The target is a DUF3088 domain-containing protein from Xanthomonas.

Target sequence: MAFTPLSPIACCCATWRLVLVVRAEPLARPHLPPGERSVSNPPVRDTLFLADTAFAVEGAGPFYCGDCIAIEGLLSIAPAIAQGLEIRRLAFPRPRQVLVDLLGEQQQSLPVLVLAGTDVEVAGSKPAGHYRVIDDEAAIRAYLSHRFAVARQR

Starting minibinder sequence: NYIDNLYEINEEMMEGAKSAKSRAESRELLDGAYEFNAIVRRDLRYAREYYKAHPSEEYRRQVKRLKELLKKTKKLIKKIRKVMAAQ

This is the structural model for those sequences.
């Protein structure tokens, strides 16, 4: 029986993400001994952490994060980026426990892009915990413009 | 075979890159290729953990094949970008 895989290619609404969901199962949800799975499910997507778009500080405000607003602007003009990232907005005050747990106490700055893999050479990235991150606002925007093939800063 | 299936996906994406008719089509393929690269990287990590826990010729072959496939996914991404630049 010849099966033609027409649905992912022939359908104009289909995306390669849908092909991957259907056809690319993880090699191993491994049957590893207990204790061998120190990291439950390694992320497949990069994670962008931003401050909340508006926040108060000690009863004063509202404020916005100057570095984060530049990235919010890029997300607004290139919404396809958000479809390929995990985006999390965090409360402004420290400690930012999500970042402390993920990256360590020394890496709590916002914005920060946490890279899913270490095999891709990425300008401006540095190690933080078990990850590589980009924590410079302009470097984040340059990476996103490149990764998603969208407009770049002039 | 799961790894064979991953190799087939890479070849299909490569053919898609060569036949893409628009920048929008190439962008969608590029997004998929980056996600595919990350999936292969994750599966390679798992295969290495399995081999360390239970050394065997089968797991050794799986690790080798996934390392080769990871290189192919990087070439795929470069091809898509080249095609896209011409559109």

Every structure and outcome here is a computed prediction, with no binding measured in the lab.

What does G32L do in the binder's second helix, where the glycine only grazes target W16 and L20? It scores level with the starting design, which stays. The leucine rests against target W16 and R17, but binder N5 and E12 lose their polar links to target R23, perhaps cancelling the benefit of the added packing.

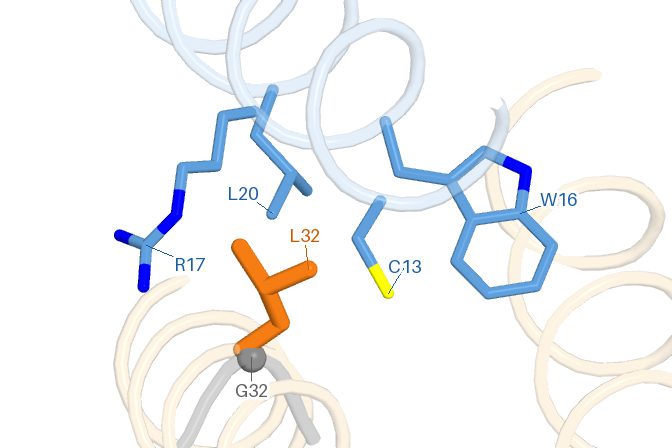
G32L, with the old residue in gray, the new one in orange and target C13, W16, R17 and L20 in blue. Throughout, dashed lines are the polar contacts of just the one model drawn; the discussion ignores those that don't recur across predictions.

How does R45M fare, replacing a second-helix arginine that lies against target P42? This is a predicted gain, and it becomes the best design so far. Methionine keeps the proline contact, although binder E35 loses its salt bridge to the target's R45. A proline ring offers a nonpolar surface, which probably suits an uncharged side chain better.

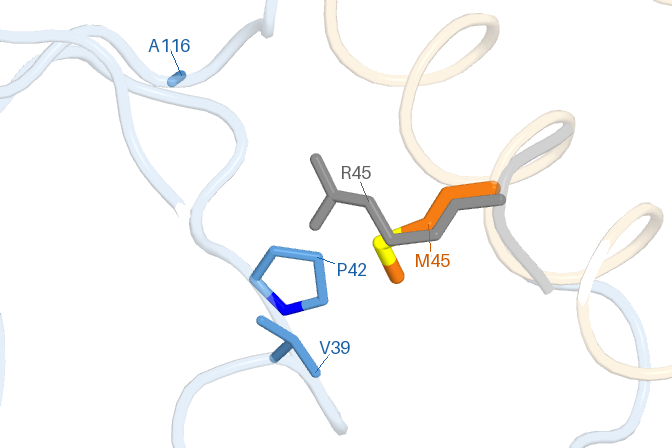
Binder R45M beside target V39, P42 and A116.

What about K64E, a charge reversal at a third-helix position with no lasting target contact? The result is essentially unchanged, and K64 stays. Glutamate also sits clear of the target, which may be why its charge matters little. Elsewhere, the bridge from binder E35 to target R45 returns.

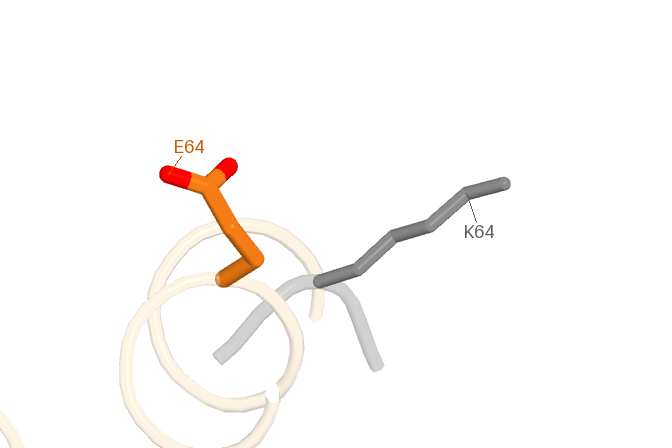
K64E on the binder, with no target residue near enough to draw.

What happens with N37E, at a second-helix asparagine that also lacks a steady partner on the target? It scores far below the best design so far and is dropped. The binder can no longer be placed reliably on the target, so there are no contacts to explain the loss.

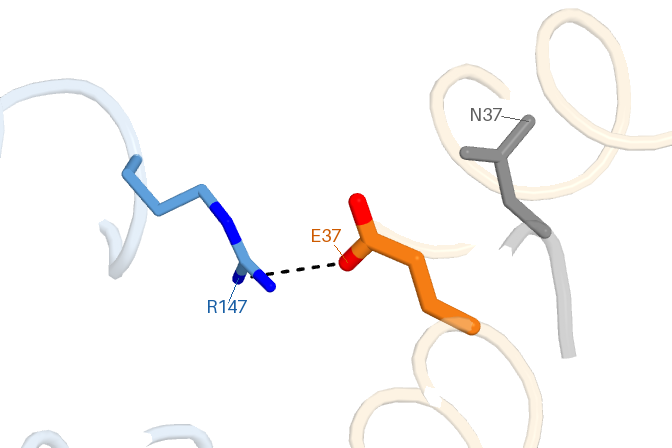
N37E shown with target R147.

How do G16A, A38G and Y50Q work together? Binder G16, in the first helix, has no regular contact. In the second, A38 sits against target V44, while Y50 covers the target loop from L27 to P30 and hydrogen bonds to its backbone. The combination is computed to be favorable, and all three substitutions carry forward.

A16 now brushes target W16, G38 lightly meets target V44, A116 and G117, and Q50 rests on target P30. Binder R41 gains hydrogen bonds to the backbone of target A116 and T118, and binder E35 bridges to target R45 again. Removing the methyl group at 38 may let the helix settle closer, but this round cannot assign credit to any one change.

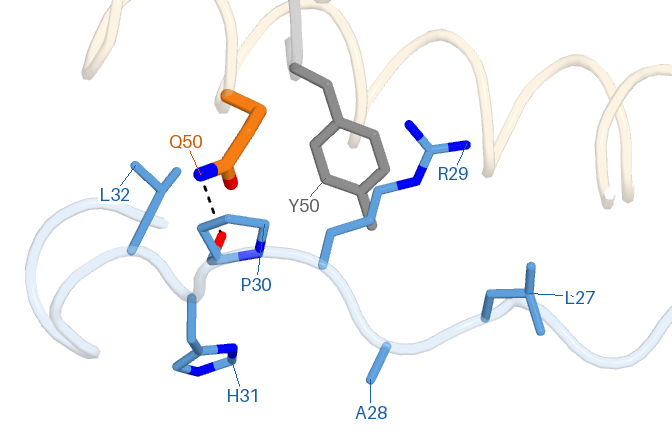
Y50Q beside the target loop from L27 to L32.

What comes of R81S, which shortens a third-helix arginine that hydrogen bonds to the backbone of target H146 and R147? The prediction hardly moves, and R81 is retained. Serine makes no consistent contact, suggesting that these hydrogen bonds add little overall, perhaps because water can satisfy the same groups.

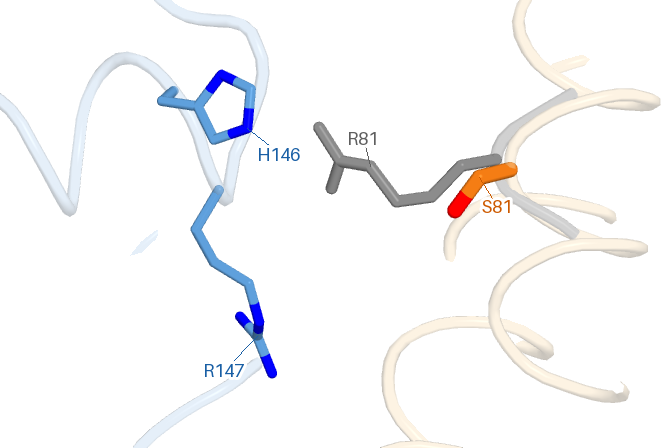
R81S with target H146 and R147.

How does the binder respond to G38L, where glycine skims target V44, A116 and G117? The answer is a large predicted loss, so glycine stays. No dependable arrangement of the complex emerges. A likely reading is that the helix runs too close to the target here to fit a leucine.

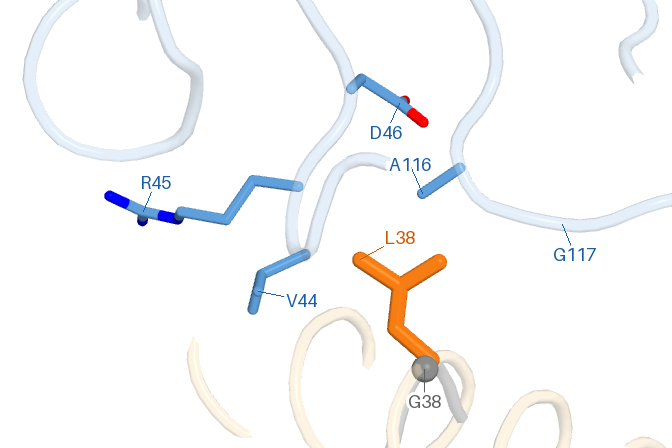
G38L among target V44, R45, D46, A116 and G117.

And G38S, which puts a much smaller side chain beside those same target residues? It scores far below the best design so far and is discarded. Serine touches target V44 and hydrogen bonds to its backbone, but binder R41 loses its bond to target A116, and binder E35 and Y46 lose packing against target R45 and P42, respectively. Even a small addition seems to unseat the surrounding helix, at a cost one hydrogen bond cannot repay.

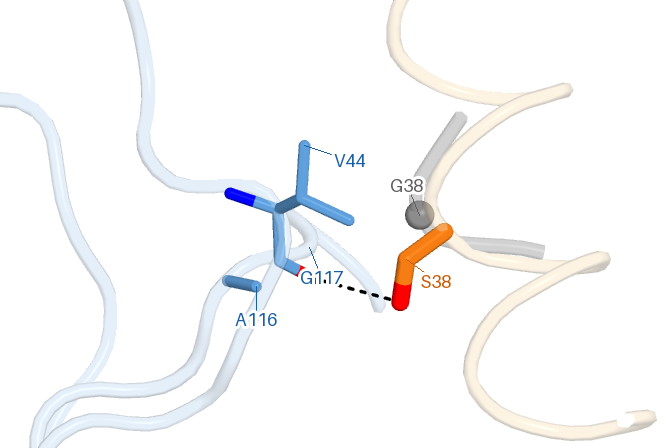
G38S next to target V44, A116 and G117.

What does E35F do to a second-helix position that forms salt bridges with target R17 and R45 and leans on target L20? It is computed to be unfavorable, and E35 remains. The ring contacts all three of those residues plus target V21 and V44, while binder I39 loses touch with target L20. Broader packing apparently fails to replace a negative charge between two arginines.

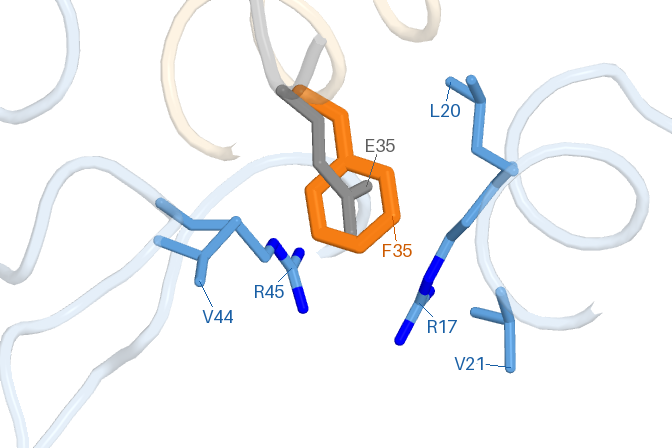
E35F surrounded by target R17, L20, V21, V44 and R45.

What if Q50Y restores the original tyrosine where glutamine now touches target P30? The two versions score about alike, so Q50 stays. Tyrosine hydrogen bonds to the backbone of target P30 and reaches target L32, with no evident advantage. This suggests that the earlier triple substitution owes its gain more to G16A, A38G or both.

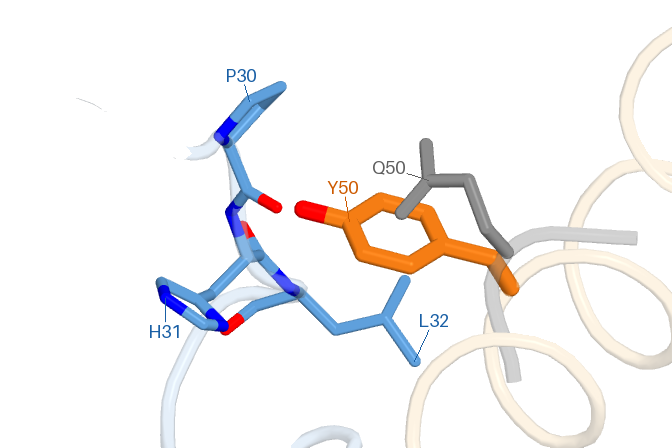
Q50Y alongside target P30, H31 and L32.

How does Y2V play out at the start of the first helix, where tyrosine spreads across target A24 through L27? It scores above the best design so far and takes its place. Valine touches only target L27, but new contacts appear elsewhere: binder I9 meets target A24, binder D43 meets target P26, and binder N37 hydrogen bonds to the backbone of target G117. The smaller side chain may let the rest of the binder seat better.

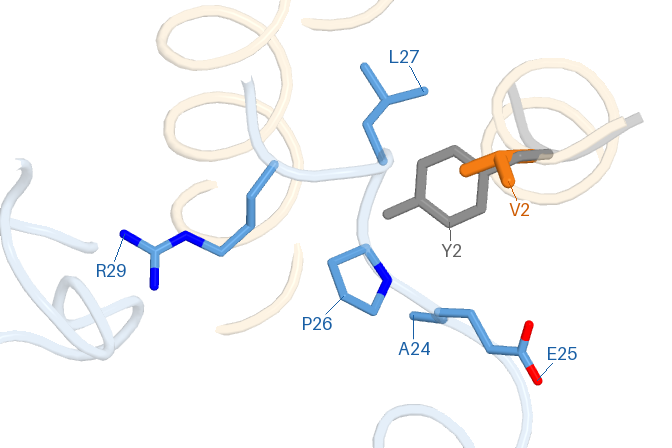
Y2V near target A24, E25, P26, L27 and R29.

What follows from Y46W, enlarging a second-helix ring that lies against target R29, P30 and P42 and hydrogen bonds to that arginine? There is no clear gain or loss, and Y46 is kept. Tryptophan still meets target R29 and P42, trades target P30 for L27 and gives up the hydrogen bond. Either aromatic residue seems able to cover this patch.

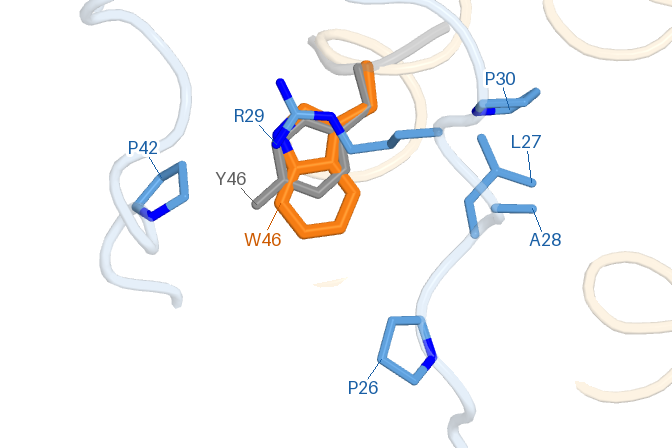
Y46W with target P42 and the loop from P26 to P30.

What is the effect of A53M, farther along the second helix, where alanine has no steady contact with the target? The round brings a predicted gain, and M53 carries forward. Methionine reaches target P30 and L32, plausibly burying nonpolar surface that alanine is too short to cover. In the third helix, binder K74 also picks up a contact with target V120.

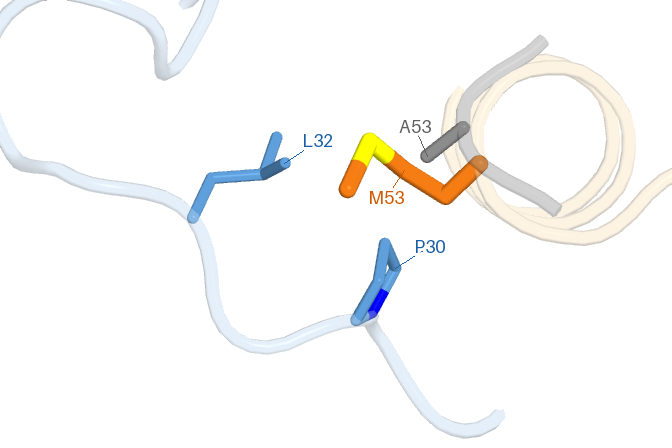
A53M beside target P30 and L32.

Where do V2S, K21E and R42M lead when made together? Binder V2 touches target L27, K21 sits in a loop without a target partner, and second-helix R42 lies across target P26, P42 and V44. The set is computed to be strongly unfavorable, and none of it is kept.

S2 only brushes target E25 and L27, E21 remains unengaged, and M42 holds target P42 and V44 but loses P26. Thinner packing along this target loop could explain the drop, though the individual effects cannot be separated.

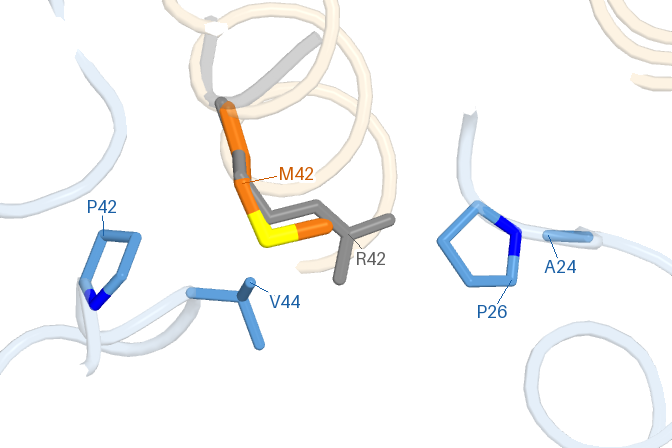
R42M with target A24, P26, P42 and V44.

What about L6V, E35D and D43E, which keep each residue's chemical character while changing its length? Binder L6 rests on target A24, E35 pairs with target R17 and R45 while touching L20, and D43 meets target P26 and L27, hydrogen bonding to the latter's backbone. Together they bring a large predicted loss and are set aside.

V6 shifts to target L27. D35 keeps both salt bridges but no longer packs against target R17 or L20, and E43 leaves target P26 and hydrogen bonds to target H31. Reach may matter as much as charge, but no single substitution can be blamed.

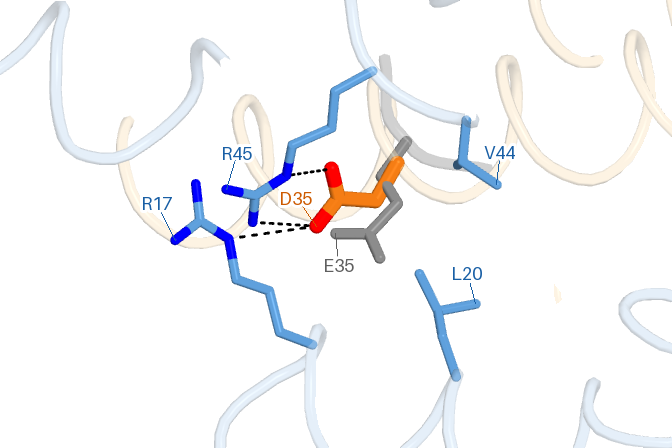
E35D among target R17, L20, V44 and R45.

How does N37E fare in the current binder, where the asparagine now lightly touches target G117 and T118? Again it scores far below the best design so far, and N37 stays. Glutamate lies against target G117, while binder R41 loses its hydrogen bond to target A116 and binder D31 and E35 lose some packing. Two losses in different backgrounds suggest that the extra length or negative charge is poorly tolerated, possibly because target D119 is nearby.

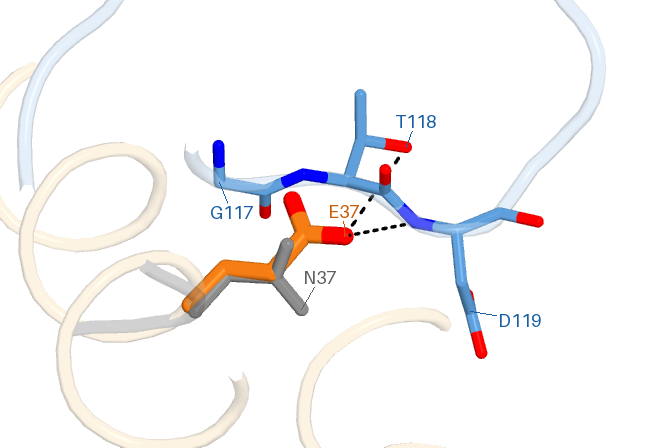
N37E beside target G117, T118 and D119.

What does Y34T change, at a second-helix tyrosine lying against target T118 and R147? It is computed to be highly unfavorable, so the tyrosine is retained. Threonine loses both contacts and merely grazes target V44 and A116, and binder R27, D31 and E35 lose interactions too. The ring probably fills a space that threonine cannot, and a beta-branched residue is also less at home in a helix.

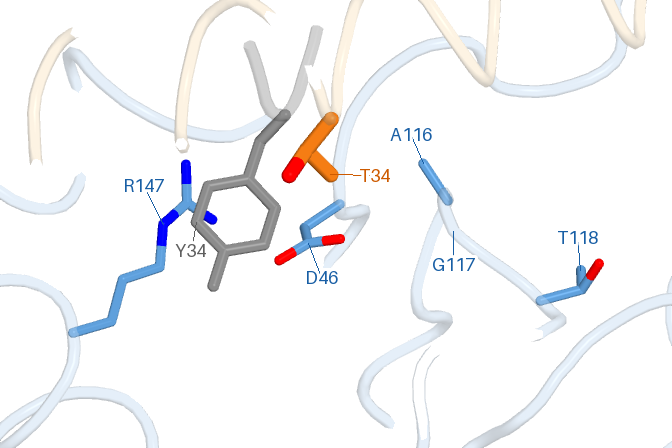
Y34T with target D46, A116, G117, T118 and R147.

The best design overall carries Y2V, G16A, A38G, R45M, Y50Q and A53M. It scores far above the start, and its interface is predicted with confidence.

Final sequence: NVIDNLYEINEEMMEAAKSAKSRAESRELLDGAYEFNGIVRRDLMYAREQYKMHPSEEYRRQVKRLKELLKKTKKLIKKIRKVMAAQ

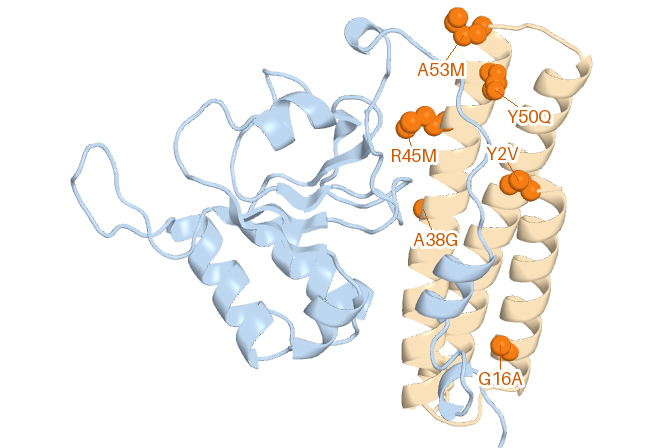
The final complex, with the target in pale blue, the binder in pale orange and side chains that differ from the start as orange spheres.

The predictions favor a binder whose second helix lies close along the target. That helix does best with a large ring at 34 against target T118 and R147, glutamate at 35 between target R17 and R45, and glycine at 38 facing target V44. Binder F36 and I39 cover target L20, and the first helix meets target W16, R23 and A24, though these contacts are not tested individually.

Around that core, the predicted gains from single substitutions come from nonpolar side chains of suitable size: methionine at 45 on target P42, methionine at 53 on target P30 and L32, and a compact valine at 2 on target L27. Binder position 46 accepts tyrosine or tryptophan, 50 accepts glutamine or tyrosine, and 32, 64 and 81 tolerate the changes tried.

The predictions argue against leucine or serine at 38, glutamate at 37, threonine at 34 and phenylalanine at 35. They also suggest caution with binder L6, R42 and D43, and with shortening E35, although those changes appear only in combinations. Extra contacts alone are a poor guide: this target appears to favor side chains that cover its nonpolar loop residues while leaving the close fit of the second helix undisturbed.